Engineer: This site on a glutaredoxin domain-containing protein from the Terrabacteria group mixes nonpolar side chains with loop backbone and charged groups. How does a helical minibinder cover such a surface when taking water away from polar atoms carries a cost?

The target is: MTQDRGASLGLSEGIIIYGTDWCPDCIRARRFLDRNKVAYTWIDTDKDRLAEAFVRHSNNGKRIVPTILFPDGTILAEPSDQALAEKLELPE

The starting binder, 84 residues long, is: SLKEERAFVRELRRNILRIKRLAKKSENLNQVKIYLYKIEPLLKVAQEKYKKAYPENKDDFKENIKMAKKLIKKIKKKIARLAA

In silico complex, binder last:
């Protein structure tokens, strides 16, 4: 167990969601993960310039939210619930 | 402000050093690739901030750039080794 959980820039292990509290797609993605009891780290890009820089880097310079980083290195931008279910091998 | 920039350049250094420590310990290819994805934008931010930095902070940004470039090279070599 590391002592650096939840550090700036999202260096924790597991699923990391970058986004903003006001974004409907971010709310939808988080609700989907919560409903399926999938753990994740939430990082607010409005409050973390390094996280925003990562999001832009991952999306060809565009600030696309939510941007979700998976432990296998996969990054999904604005995924649907179906895309999340397929990625996580969940029903529905 | 100068104080906000000073705090930012120190935060940037802490993150570079944290990534260095984590990447050194990891033997998981996917995890090391994630550390590369995390360090690359830090280099870009350091370079952009250096151009407009207060004189008091320029040397610290320059050191962060040097550290990030060196770390990126080490991580890329490790990725190549792990992928082989």

Analyst: We can compare each mutant with the reference, meaning the best design so far. Every structure and every effect on binding here comes from computation, not experiment.

Engineer: What does R18I do in the binder's first helix?

Analyst: It is predicted to weaken binding greatly. Arg18 lies against target Asp4 and Leu11, forming a salt bridge with the aspartate. Isoleucine has neither that charge nor that reach, but the mutant cannot be placed reliably, so the cause is uncertain.

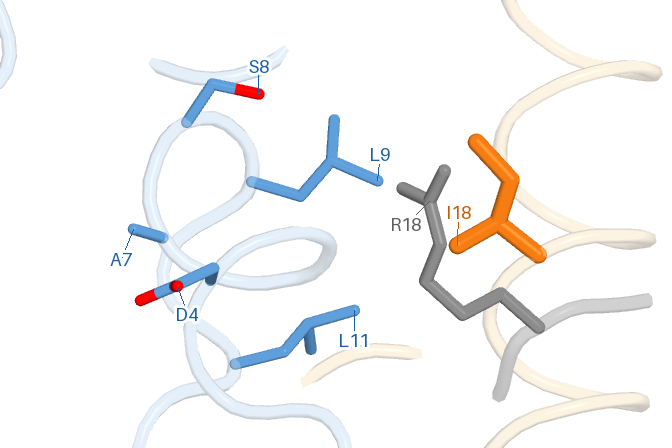
R18I near target Asp4 and Leu11, with the old side chain gray, the new one orange and target residues blue. Throughout, dashed lines are the polar contacts of just the one model drawn; only those that persist from model to model count as bonds in the text.

Engineer: And N30P, in the second helix?

Analyst: Weaker binding is predicted. Asn30 touches Asp72 in a target loop. Proline lacks a backbone amide hydrogen and might disturb the helix, though there is no dependable pose to confirm that.

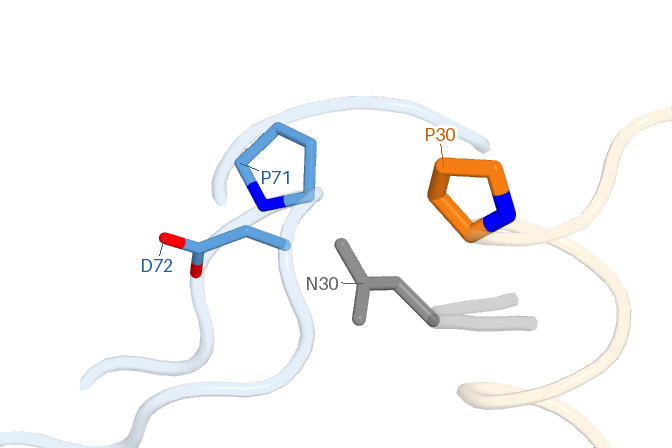
N30P beside target Pro71 and Asp72.

Engineer: What about I34V, a turn further along?

Analyst: It is predicted to weaken binding. Ile34 rests against target Leu69, Pro71 and Gly73. Valine is a carbon smaller and may fill that space less well, but its placement is unresolved.

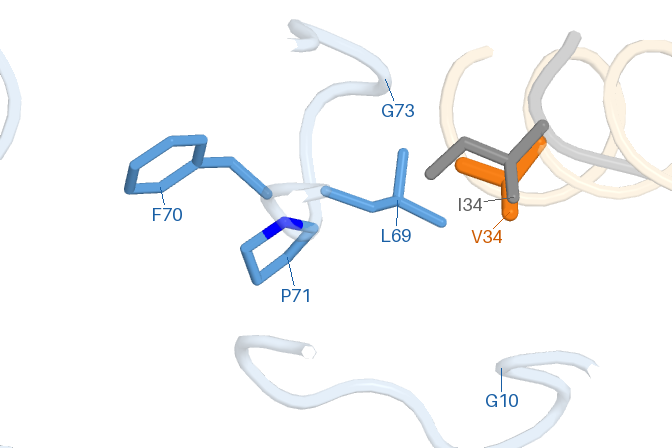
I34V with target Leu69, Pro71 and Gly73.

Engineer: How does K49D fare?

Analyst: This mutation is predicted to strengthen binding greatly, and the mutant becomes the reference. Lys49, on the second helix, holds a positive charge near target Arg49. Aspartate forms a salt bridge there, so the gain probably comes from turning repulsion into attraction. Binder Glu40 also settles against target His57.

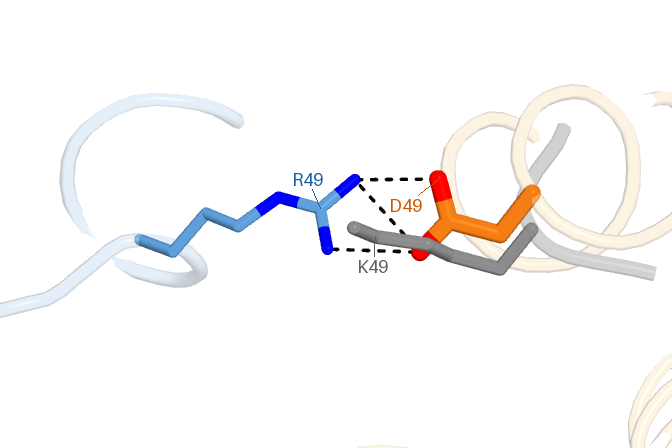
K49D opposite target Arg49.

Engineer: What happens with Q31D?

Analyst: Binding is predicted to weaken sharply. Gln31, early in the second helix, hydrogen-bonds to target Glu13, whereas aspartate bonds to Ser12. Binder Ile34 loses target Pro71, although binder Arg18 gains target Leu9. A plausible cost is the new negative charge near Glu13.

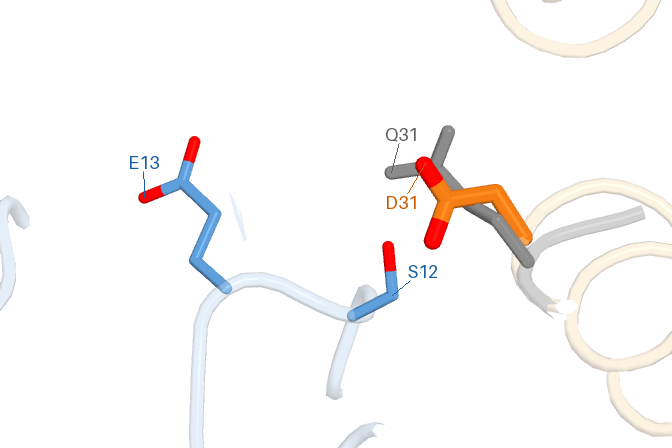
Q31D beside target Ser12 and Glu13.

Engineer: How about I34W?

Analyst: Tryptophan is predicted to weaken binding severely. Isoleucine fits against target Leu69, Pro71 and Gly73, while this mutant has no trustworthy pose. The indole may be too bulky for that spot.

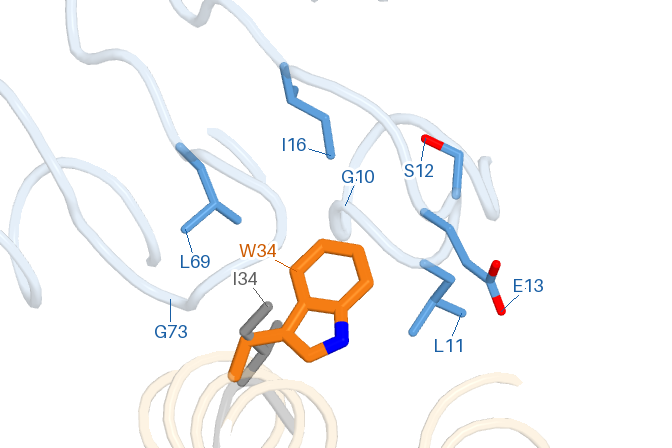
I34W with target Leu11, Ile16, Leu69 and Gly73.

Engineer: And I34L?

Analyst: That is predicted to weaken binding too. Leucine keeps target Leu69 but loses Pro71 and Gly73, and binder Asn30 leaves target Asp72. Since smaller, larger and equally sized replacements all fall short, isoleucine's particular shape seems to matter.

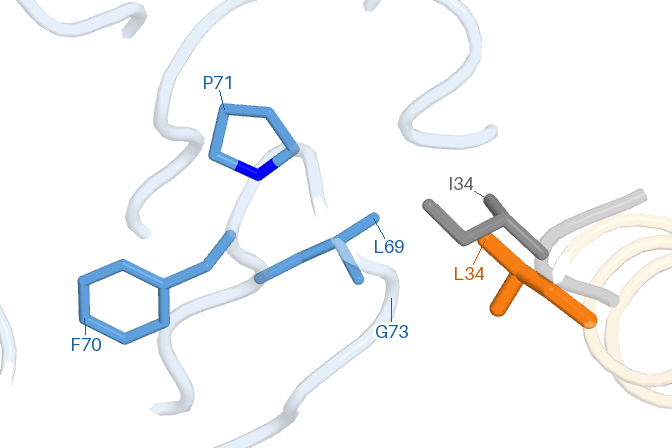
I34L with target Leu69, Pro71 and Gly73.

Engineer: What does L42V do, midway along the second helix?

Analyst: It is predicted to strengthen binding and joins K49D in the reference. Leu42 touches target Leu50, while valine touches Leu9. Binder Leu12 and Val45 now meet target Leu50, though binder Ile34 loses target Pro71. The smaller side chain may let its neighbours close around Leu50.

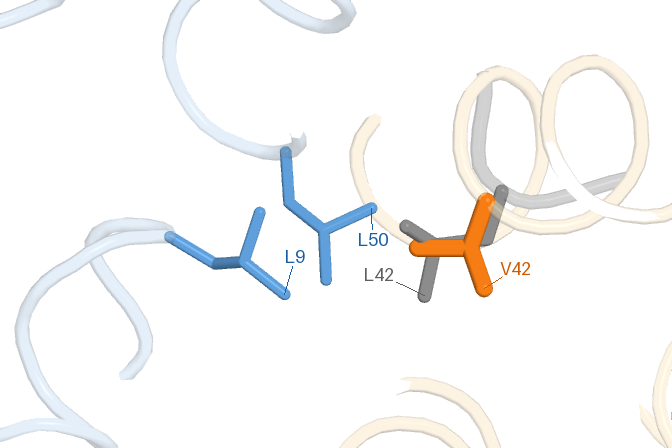
L42V near target Leu9 and Leu50.

Engineer: Does L12I change anything?

Analyst: Predicted binding stays about the same, so the reference keeps leucine. Leu12, on the first helix, sits against target Leu50, which isoleucine only grazes. Close contact from this position appears dispensable.

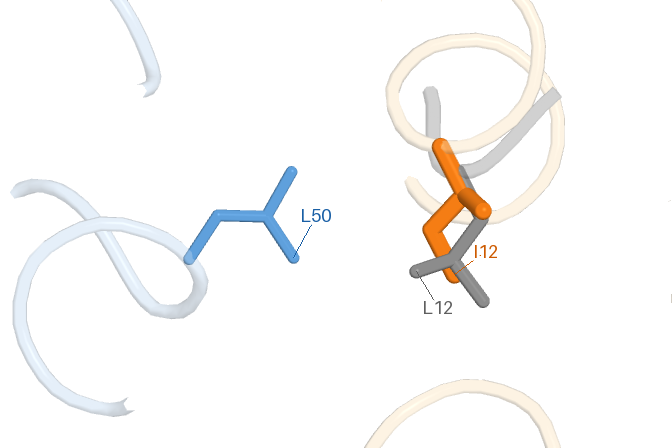
L12I beside target Leu50.

Engineer: What about K38F, in the second helix?

Analyst: The prediction is weaker binding. Lys38 lies along target Leu9, Leu11 and Phe54, and hydrogen-bonds to Tyr18 and the Leu9 backbone. Phenylalanine touches all of these plus Leu69, without the hydrogen bonds. Binder Ile34 gains target Ile75, but binder Asn30, Tyr37 and Pro41 lose target Asp72, Ser58 and Phe54, respectively. The ring may displace its neighbours.

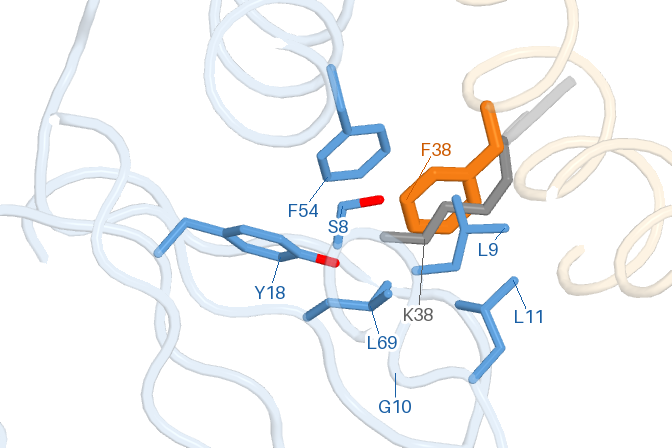
K38F among target Leu9, Leu11, Tyr18, Phe54 and Leu69.

Engineer: And the charge reversal E11K, in the first helix?

Analyst: It leaves predicted binding essentially unchanged and is not kept. Glu11 sits near the like charge of target Asp48, lysine forms a salt bridge with it, and both touch target Leu50. The contacts do not explain why this reversal brings nothing when K49D brings so much.

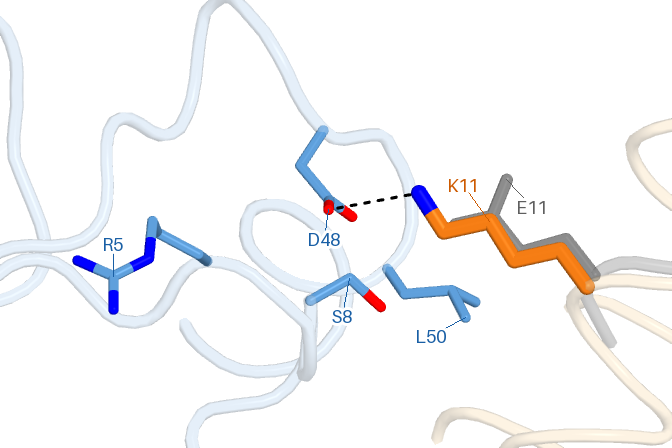
E11K near target Asp48 and Leu50.

Engineer: How does R18K compare?

Analyst: No appreciable change in binding is predicted, and arginine stays. In this reference Arg18 simply leans on target Leu11, as does lysine. Taken with R18I, that suggests a long, positive side chain suits the position, whichever group it ends in.

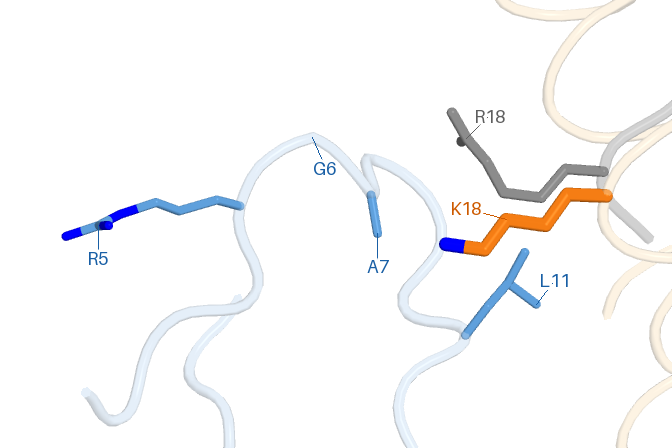
R18K near target Arg5 and Leu11.

Engineer: What is the effect of V45Q?

Analyst: It is predicted to weaken binding greatly. Both side chains reach from the second helix to target Leu50, so the partner alone explains little. Glutamine probably pays for bringing a polar amide against a nonpolar surface with no hydrogen bond to the target in return.

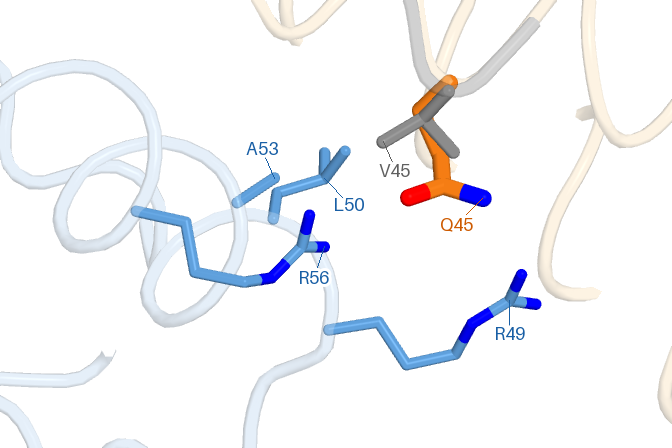
V45Q with target Arg49, Leu50 and Ala53.

Engineer: And P41Q, in the same helix?

Analyst: Much weaker binding is predicted. Pro41 nestles against Ala53, Phe54 and His57 on a target helix, and the mutant's binding arrangement is uncertain. Proline often disrupts helices, but here its compact ring, or the bend it encourages, may suit the surface.

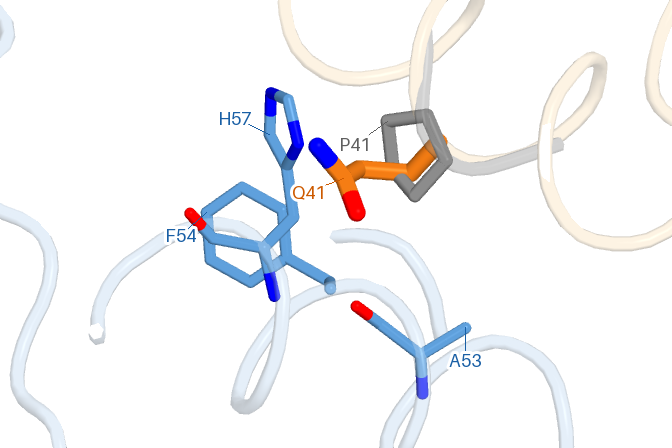
P41Q laid onto the earlier design's pose, with target Ala53, Phe54 and His57.

Engineer: What does K38V do?

Analyst: Valine is predicted to weaken binding. It retains target Leu9 and Phe54 but gives up Leu11 and lysine's hydrogen bonds, while binder Asn30 loses target Asp72. It may be too short to span this patch.

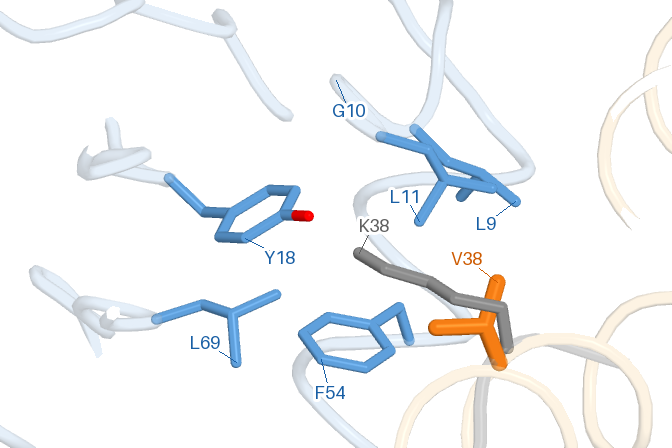
K38V among target Leu9, Leu11, Tyr18 and Phe54.

Engineer: And K38S?

Analyst: Binding is again predicted to weaken. Serine still touches target Leu9 and bonds to its backbone, but loses Leu11, Phe54 and Tyr18. Elsewhere, binder Ile34 gains target Phe54 and Ile75, binder Glu48 pairs with target Arg49, and binder Glu11 escapes target Asp48, while binder Phe8 leaves target Arg49 and Leu50. Keeping the backbone bond apparently cannot make up for the lost packing.

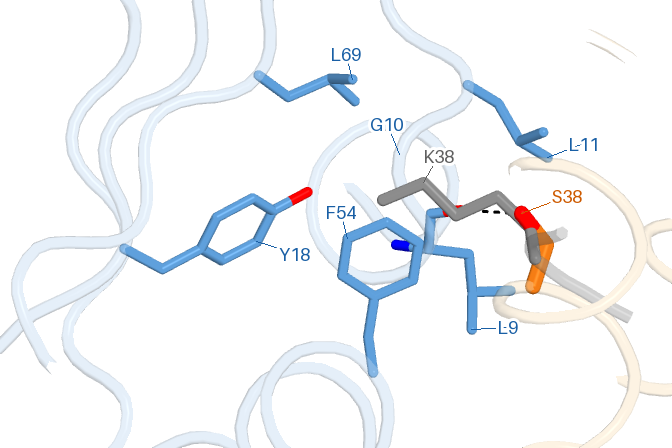
K38S among target Leu9, Leu11, Tyr18 and Phe54.

Engineer: What about the neighbouring mutation Y37M?

Analyst: Methionine is predicted to strengthen binding, and this mutant becomes the reference. Tyr37 touches target Phe54, His57, Ser58 and Ile75. Methionine keeps only the nonpolar Phe54 and Ile75, and binder Ile34 regains target Pro71. A flexible hydrophobic chain may fit here more comfortably than a rigid phenol, despite touching less.

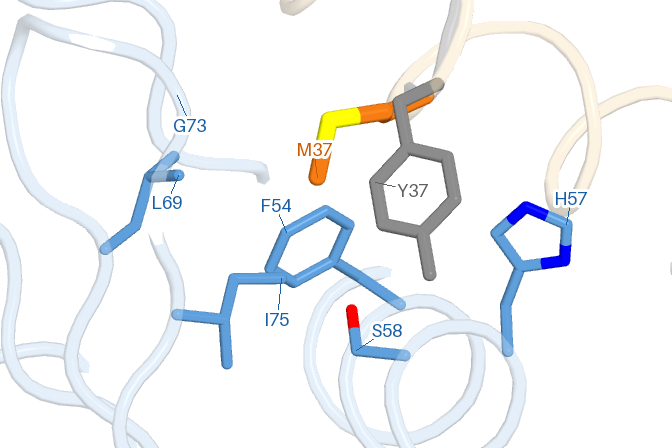
Y37M with target Phe54, His57, Ser58 and Ile75.

Engineer: How does F8M fare, early in the first helix?

Analyst: Predicted binding is about level, so Phe8 stays. Its ring covers target Arg49 and Leu50. Methionine keeps only Arg49, which also gains a salt bridge from binder Glu11. The loss and the gain may offset each other.

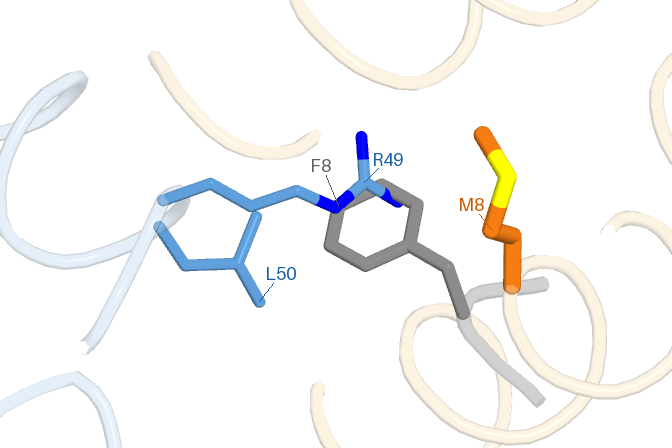
F8M beside target Arg49 and Leu50.

Engineer: What happens with K38L?

Analyst: It is predicted to leave binding much the same, and lysine stays. Leucine preserves the contacts with target Leu9, Leu11 and Phe54 while dropping the hydrogen bonds to Tyr18 and the Leu9 and Gly10 backbone. Lysine's value may therefore lie largely in its hydrocarbon stretch, with valine and serine too short and phenylalanine too bulky. Those other mutants lack Y37M, however, so the comparison is imperfect.

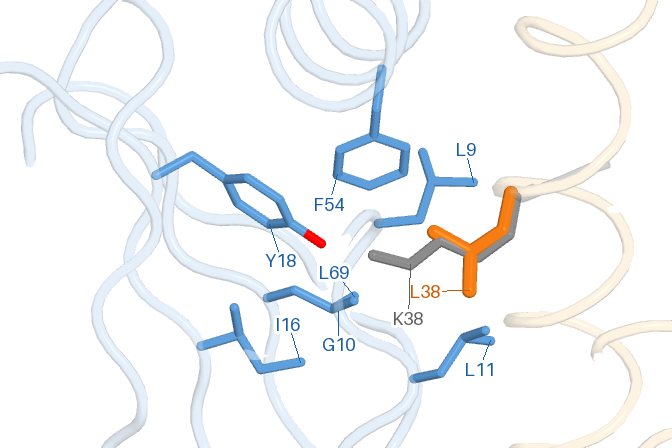
K38L among target Leu9, Gly10, Leu11, Tyr18 and Phe54.

Engineer: Which design is best overall?

Analyst: The one carrying K49D, L42V and Y37M. It is predicted to bind far more strongly than the start, and its interface is modelled with confidence.

Its sequence is: SLKEERAFVRELRRNILRIKRLAKKSENLNQVKIYLMKIEPVLKVAQEDYKKAYPENKDDFKENIKMAKKLIKKIKKKIARLAA

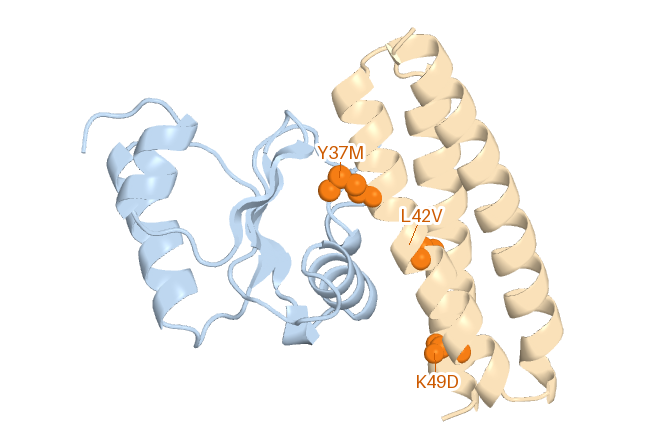
The whole final complex, with the target pale blue, the binder pale orange and side chains that differ from the start as orange spheres.

Engineer: So what does this target want from a binder?

Analyst: The predictions favor closely fitted nonpolar packing, carried mainly by the binder's second helix. That means isoleucine at 34 against target Leu69, Pro71 and Gly73, methionine at 37 against target Phe54 and Ile75, and lysine or leucine at 38 across target Leu9, Leu11 and Phe54. Proline suits 41, while valines at 42 and 45 suit the region around target Leu50. An acidic residue at 49 complements target Arg49.

On the first helix, they favor arginine or lysine at 18 and tolerate the alternatives tried at 8, 11 and 12, where an added salt bridge need not help. They disfavor aspartate at 31 near target Glu13, glutamine at 41 or 45, proline at 30, isoleucine at 18, reshaping 34, and short or aromatic side chains at 38.